Mutating a nanobody against a putative ester cyclase from Sphingomonas

The site on this putative Sphingomonas ester cyclase mixes charged and nonpolar surface across helices and a neighboring strand. A binder must cover the nonpolar patches without stranding charged or hydrogen-bonding groups away from water. All structures and binding outcomes here are predictions, with no affinity measurements behind them.

Target sequence: MNLEITYHAYLDYLNSKDLAQLERFVAENVIHNGQSVGLEGYRKMIADDQSDIPDLRFTAELLIADVSNIAARLRFDCHPKRRFRDIDVNGRRVIFHENVFYRFANGKIQEVWSVMDKAEIEKNVAAV

Starting nanobody (VHH): QVQLQESGGGLVQAGGSLRLSCAASGSTSNIITTGWYRQAPGKEREFVATITVDGLTFYADSVKGRFTISRDNAKNTVYLQMNSLKPEDTAVYYCAVEGRVPSVPGRYGEYWGQGTQVTVSS

Predicted complex (target, then binder):
């Protein structure tokens, strides 16, 4: 399994906006930031973000892979329609990053540690 | 650096078929994924299909069973076979690749073609 290739396919899949095939990439019992959210919980988190951000697009700015792990710096350049992460964005353009680590098992995402740089969003909306 | 040239677009009646080609040149050994996207007038660009360098494919639900993406490694070309075309498939179709930036480990670039028009008449 080449995780570099698998992860890019996963991002392309997320960008397709079709979440019906998420089980191809994500384990049934996936853990996100220490919480056993499972596949359906993980699907819901992504679906909620897609609803809040109609032009959501995942772009890997930096990707490091070994045999079972991915570290990625994801860049977003988008227009959340109202609130996002408790910030009133109201359609303004925001550019922000997510730094995320993935552990893979049996070719699927098994555990995720994610930190979104919320301060970047706050800075964009606070600009005069 | 990767350059892309789409071809194969045109006018076709509903129910017909077209085969799009995306020929890649330049730093083609660094390509990770190749995808097809489309944009109808007044609409946002949408995903159609993607293929990885090792042959993994996936499709938008709206085209599953009608469209097939494939690769010819010897020609550095990706094809989109479009069957059972509908008027709703009318759009400009774009080829895009993601590839490694050769000089910067861990960095990736995105390269787009100029697009080819597909028009499906009823």
């Amino acid at each position: 399994m080449n995780l570099e290739i698998t992860y890019h396919a996963y991002l392309d899949y997320l960008n397709s906006k079709d979440l019906a095939q998420l089980e191809r990439f994500v384990a049934e019992n996936v853990i996100h930031n220490g919480q056993s959210v499972g596949l359906e919980g993980y699907r819901k988190m992504i679906a909620d973000d897609q609803s809040d951000i109609p032009d959501l697009r995942f772009t890997a700015e930096l990707l490091i892979a070994d045999v079972s792990n991915i570290a990625a710096r994801l860049r977003f350049d988008c227009h959340p329609k109202r609130r996002f992460r408790d910030i009133d964005v109201n359609g303004r353009r925001v550019i922000f990053h997510e730094n995320v680590f993935y552990r893979f098992a049996n070719g699927k995402i098994q555990e995720v540690w994610s930190v979104m740089d919320k301060a970047e969003i706050e800075k964009n909306v606070a600009a005069v | 650096q990767v350059q892309l040239q789409e071809s194969g677009g045109g006018l076709v009646q509903a129910g017909g078929s077209l085969r799009l080609s995306c020929a890649a040149s330049g730093s083609t050994s660094n390509i990770i994924t190749t995808g097809w996207y489309r944009q109808a007038p007044g609409k946002e660009r949408e995903f159609v299909a993607t293929i990885t360098v090792d042959g993994l494919t996936f499709y938008a639900d709206s085209v599953k069973g009608r469209f097939t993406i494939s690769r010819d490694n010897a020609k550095n070309t990706v094809y989109l076979q479009m069957n059972s075309l509908k008027p709703e498939d009318t759009a400009v179709y774009y080829c895009a690749v993601e590839g490694r930036v050769p000089s910067v480990p861990g960095r990736y670039g995105e390269y787009w073609g100029q697009g080819t028009q597909v028009t499906v008449s009823s």

Numbering is sequential along each chain and follows no antibody scheme. All mutations are in the nanobody. Each variant is built on and compared with the running best, initially the starting sequence.

The first variant combines R107F and Y108I in CDR3, and predicted affinity rises sharply. Binder Y108 hydrogen-bonds to target E4 and lies against E4, H8 and L63. Isoleucine gives up E4, adds A60 and E61, and forms a backbone-to-backbone hydrogen bond with target E61. F107 touches target L62, as the arginine did, while framework Y37 gains a hydrogen bond to target R57. Closer pairing with the target strand plausibly contributes, although neither mutation is isolated. Both are carried forward.

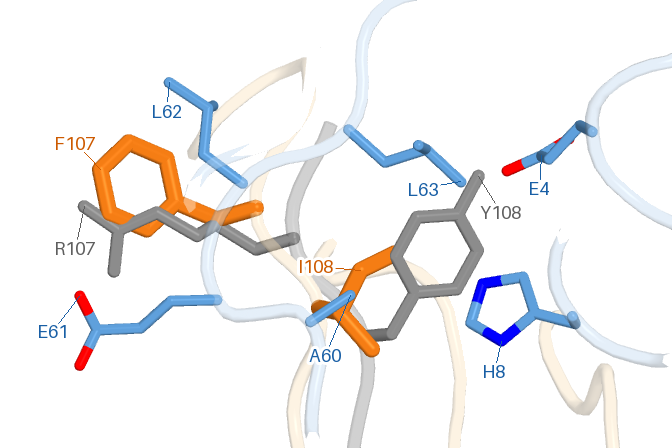
Y108I and R107F near target E4, H8 and A60 to L63, with old side chains gray, new ones orange and target residues blue. These views use one predicted model apiece and draw its polar contacts as dashes; only those that persist from model to model count as bonds in the text.

Y59Q, F107R, I108T and E110D together give a large predicted loss. Threonine at 108 hydrogen-bonds to the backbone of target A60 but loses the E61 backbone pairing and the L63 contact. Binder D110 keeps the salt bridge to target R57, whereas Y37 loses hold of that arginine. New hydrogen bonds from Q59 and R107 apparently do not compensate, but blame cannot be assigned to one mutation.

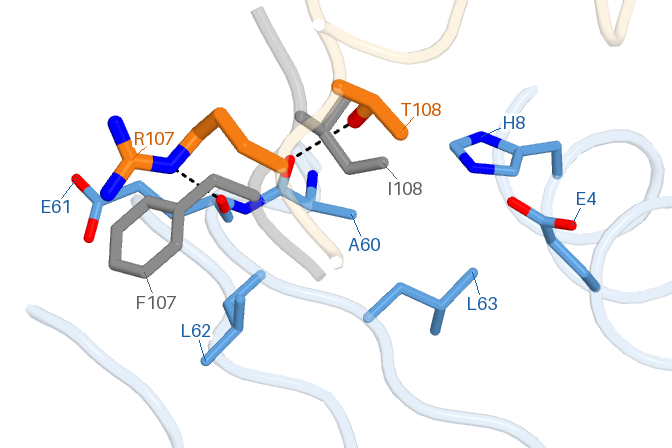
I108T and F107R beside target H8, A60, E61 and L63.

F58R, in CDR2, is expected to make a much weaker binder. The phenylalanine rests on target A9, D12, Y13 and F25. With arginine the nanobody adopts a different pose, in which R58 meets target N2 and forms a salt bridge with E4. A flexible, charged side chain seems a poor substitute for a ring on this largely nonpolar patch.

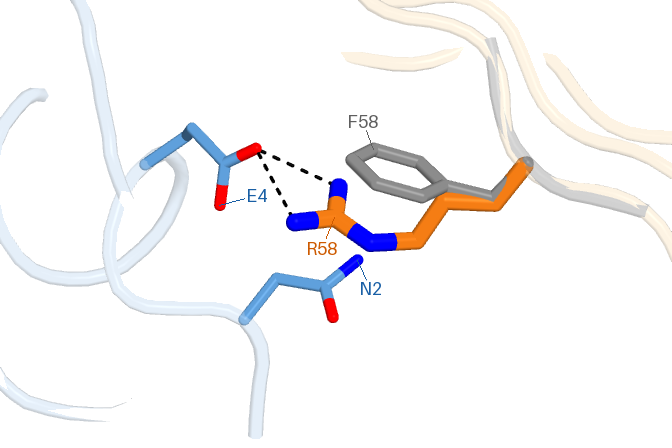
F58R with target N2 and E4, the old binder overlaid on the new pose.

With T52N, also in CDR2, predicted affinity falls steeply. Threonine sits against target A9, while asparagine finds no stable partner. The pose shifts, and binder T50 loses its hydrogen bond to target D12. The compact, branched threonine may fit beside the helix better than a longer amide does.

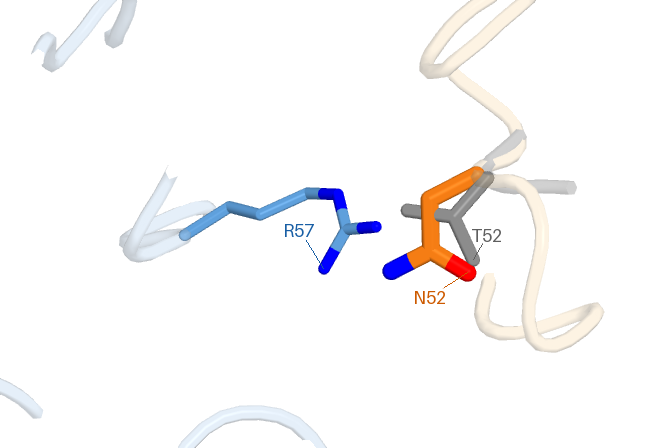
T52N with target R57, the old binder superimposed on the new pose.

E98Q, in CDR3, yields a predicted gain. Glutamate hydrogen-bonds to target H8 and pairs with R57, whereas glutamine only grazes H8, R57 and T59, so the contacts do not explain the result. One possibility is relief of repulsion, since E98 lies near target D12 in the starting complex. Q98 joins the running best.

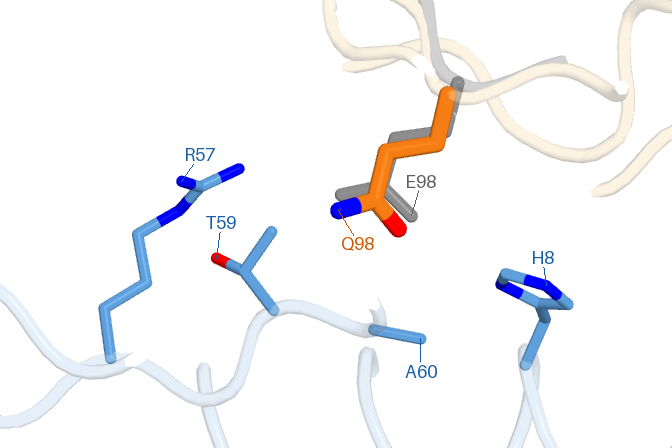
E98Q among target H8, R57, T59 and A60.

The pair F107R and E110Y produces a large predicted loss. Tyrosine at 110 trades the salt bridge with target R57 for contact with T59 and A60, including a hydrogen bond to the A60 backbone. R107 bonds to the backbone of target E61. The missing charge pair is a likely cost, though the two mutations are not separated.

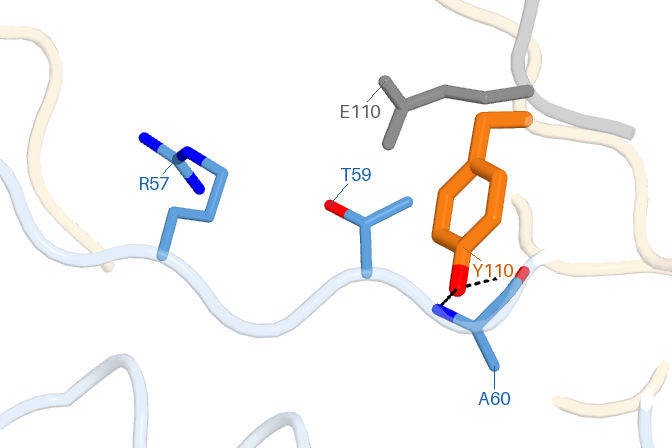
E110Y alongside target R57, T59 and A60.

A variant carrying T50S, L56V and T57I in CDR2, plus F107R, is expected to be a stronger binder. Serine preserves the hydrogen bond to target D12, and V56 settles against target A9, which leucine only brushed. Binder position 57 has no consistent contact before or after, and 107 remains marginal. Better coverage of A9 may help, but the gain belongs to the set, and all four are retained. F107R is evidently tolerable in this setting.

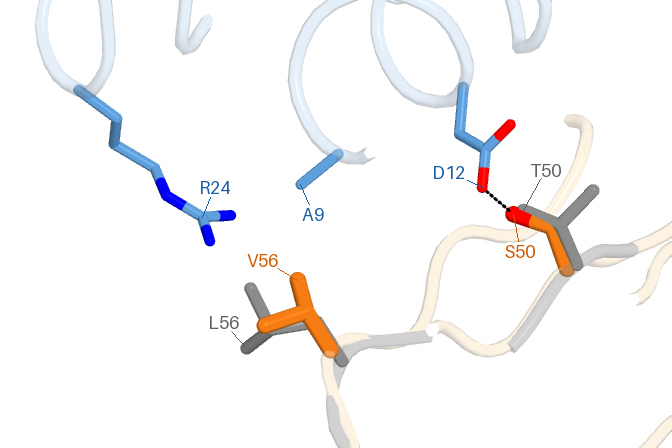
T50S and L56V near target A9, D12 and R24.

Predicted affinity falls when T33S, T52N, Q98K and I108Y are introduced together. K98 gains a salt bridge with target D12, and S33, in CDR1, still hydrogen-bonds to that aspartate, but binder S50 no longer does. N52 loosens the contact with target A9. Y108 reaches back to target E4 and abandons the E61 backbone bond. Any of these losses could offset the new charge pair.

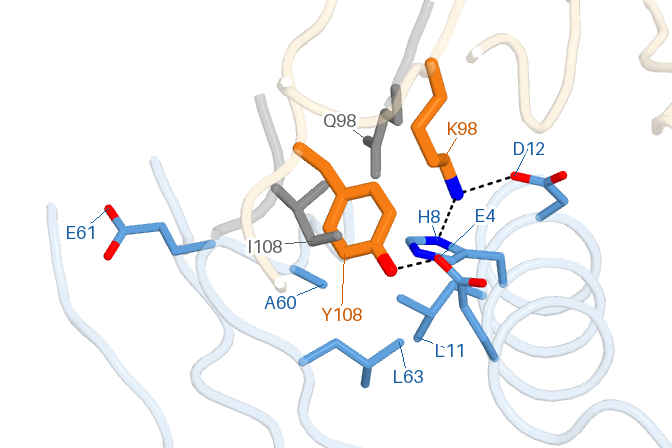
I108Y and Q98K with target E4, H8, D12 and E61.

S50T, V53A, D54N and I108Y lower predicted affinity sharply. Binder T50 and T33 both lack hydrogen bonds to target D12 here. Alanine at 53 loses target I5, although N54 still touches it. Y108 keeps the E61 backbone bond this time, so that bond alone is not enough. Weaker anchoring along the helix is a reasonable, unproven explanation.

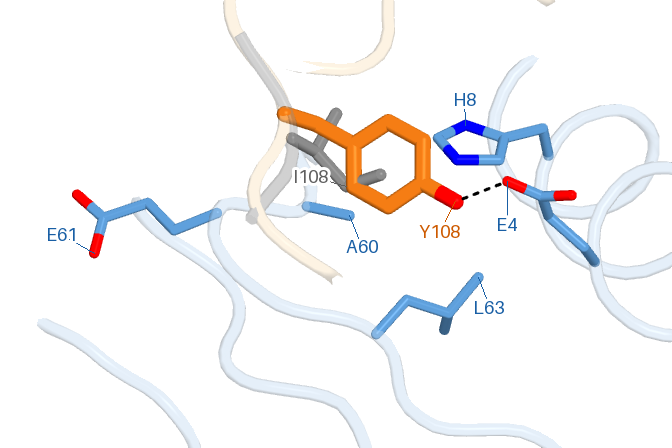
I108Y next to target E4, H8, A60, E61 and L63.

Combining Y59L with R100I gives a predicted loss. Binder position 59 only skims target S16 with either side chain. In CDR3, R100 forms a salt bridge with target E4, while isoleucine makes no lasting contact, and binder V56 also slips off target A9. The lost charge pair is the more obvious suspect.

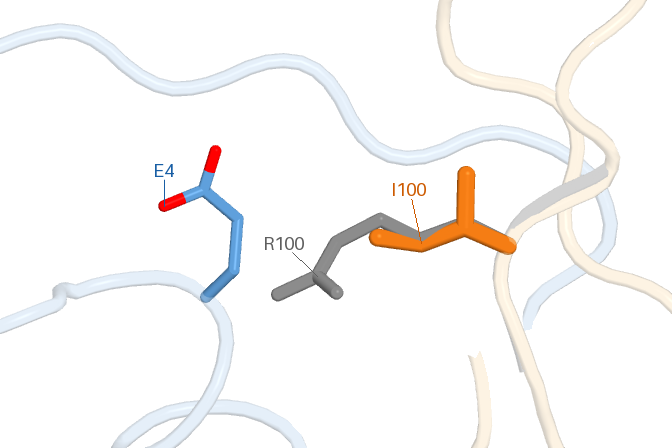
R100I and target E4.

The variant with R100F and E110A is expected to be a far weaker binder. F100 lies against target E4 and L63 but cannot pair with a charge. A110 leaves target R57, and binder Y37 loses its hydrogen bond to the same residue. Added nonpolar contact apparently cannot make up for removing two salt bridges.

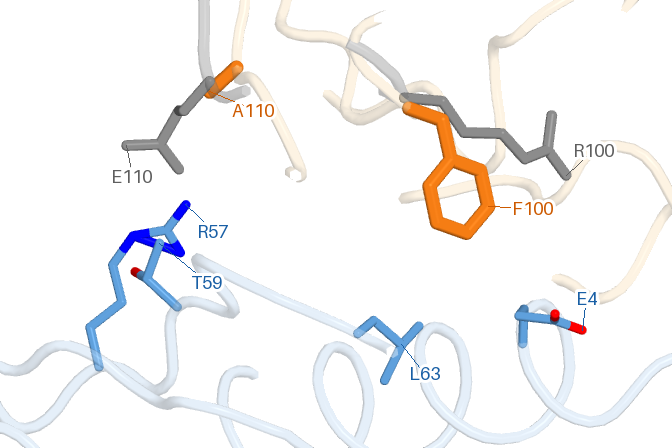
R100F and E110A with target E4, R57, T59 and L63.

F58R, now applied to the updated running best, lowers predicted affinity. Arginine touches target Y13 and S16, gives up A9, D12 and F25, and brings its positive charge close to target R24. Two single-mutation comparisons therefore favor phenylalanine, probably for its fit to the nonpolar patch.

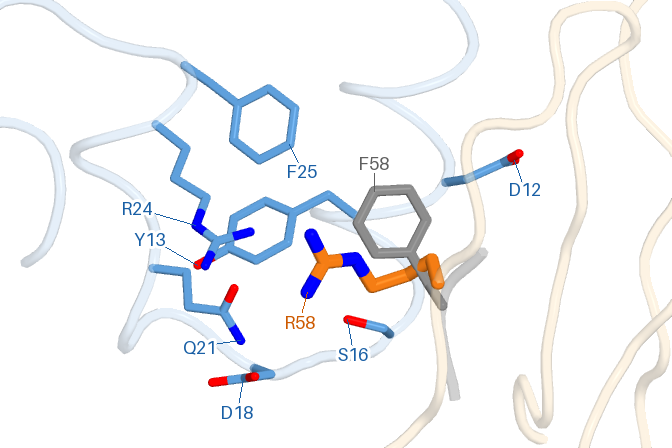
F58R amid target D12, Y13, S16, R24 and F25.

D54S with I108V leaves predicted affinity essentially unchanged. Serine retains only a faint contact with target I5. Valine exchanges target H8 and L63 for L62 while keeping A60, E61 and the backbone bond, and binder Q98 gains a hydrogen bond to H8. A smaller branched, nonpolar residue thus seems acceptable at 108. The running best stands.

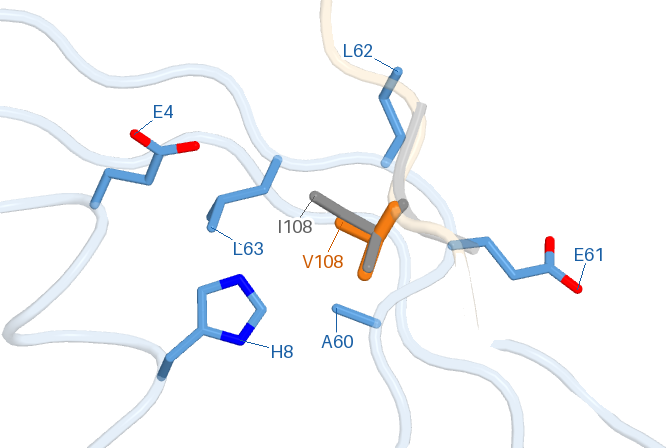
I108V beside target H8 and A60 to L63.

S50E, F58I, R100H and G106E together bring a large predicted loss. No reliable pose emerges, so only the earlier contacts offer clues. In that pose, E50 would face the like charge of target D12, I58 would remove the ring, and H100 would likely weaken the pairing with target E4. E106 replaces a glycine whose backbone bonds to target L63. Their individual effects are unknown.

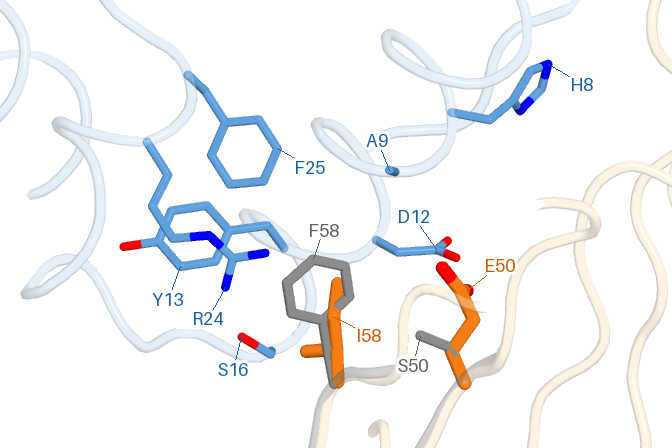
F58I and S50E, overlaid on the earlier design's pose, near target A9, D12, Y13 and F25.

R107L makes no appreciable difference to predicted affinity. Both side chains merely graze target E61 and L62, suggesting that this position contributes little directly. The running best keeps arginine.

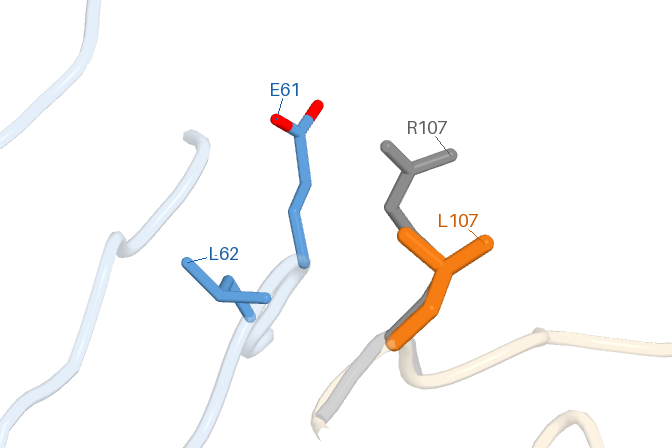
R107L by target E61 and L62.

With S50H and R107F, predicted affinity drops steeply. Histidine still touches and hydrogen-bonds to target D12, and F107 rests on target L62, so the contacts offer no clear explanation. Since phenylalanine at 107 appears in earlier running bests, the bulkier ring at 50 is the likelier cause, although it is not tested alone.

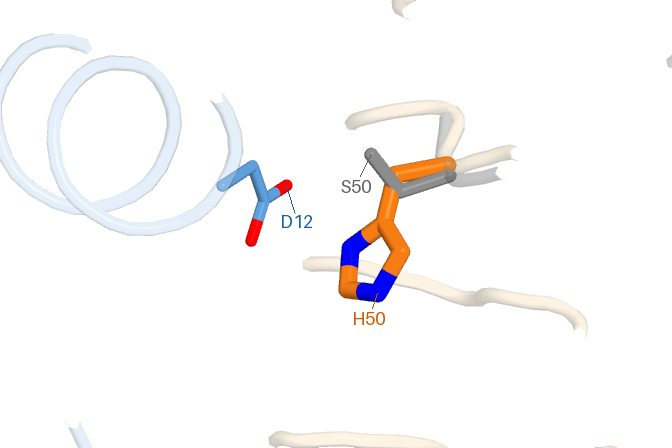
S50H facing target D12.

The best design overall is the variant that introduces T50S, L56V, T57I and F107R. It differs from the start by T50S, L56V, T57I, E98Q and Y108I, with 107 back at arginine. It is expected to be a much stronger binder than the starting nanobody, and its interface is modelled with confidence.

Final sequence: QVQLQESGGGLVQAGGSLRLSCAASGSTSNIITTGWYRQAPGKEREFVASITVDGVIFYADSVKGRFTISRDNAKNTVYLQMNSLKPEDTAVYYCAVQGRVPSVPGRIGEYWGQGTQVTVSS

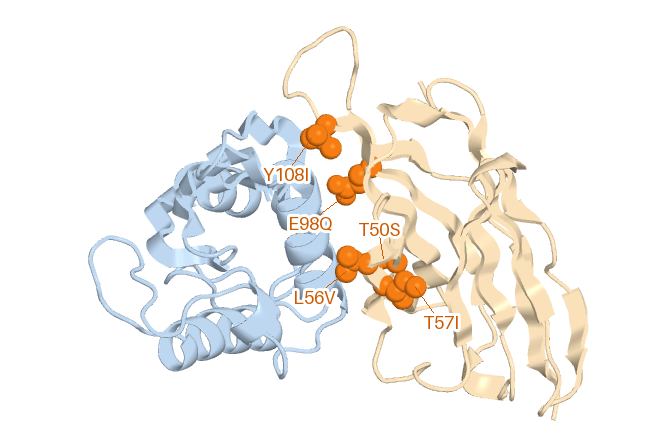
The final complex, with the target pale blue, the binder pale orange and side chains that differ from the start as orange spheres.

Along the target's helices, the predictions favor binder F58 on A9, Y13 and F25, compact side chains at 52, 53 and 56 covering I5 and A9, and small hydroxyl residues at 33 and 50 bonding to D12. Along the strand, they favor isoleucine or valine at 108 with backbone pairing to target E61, and retain G106 against target L63. Binder R100 complements target E4, binder E110 and Y37 hold target R57, and neutral glutamine is preferred to glutamate at 98. Position 107 is comparatively permissive. The clearest things to avoid are arginine at 58 and asparagine at 52. Combined mutations also argue, less directly, against bulky or acidic residues at 50, tyrosine or threonine at 108, and removing the charges at 100 and 110.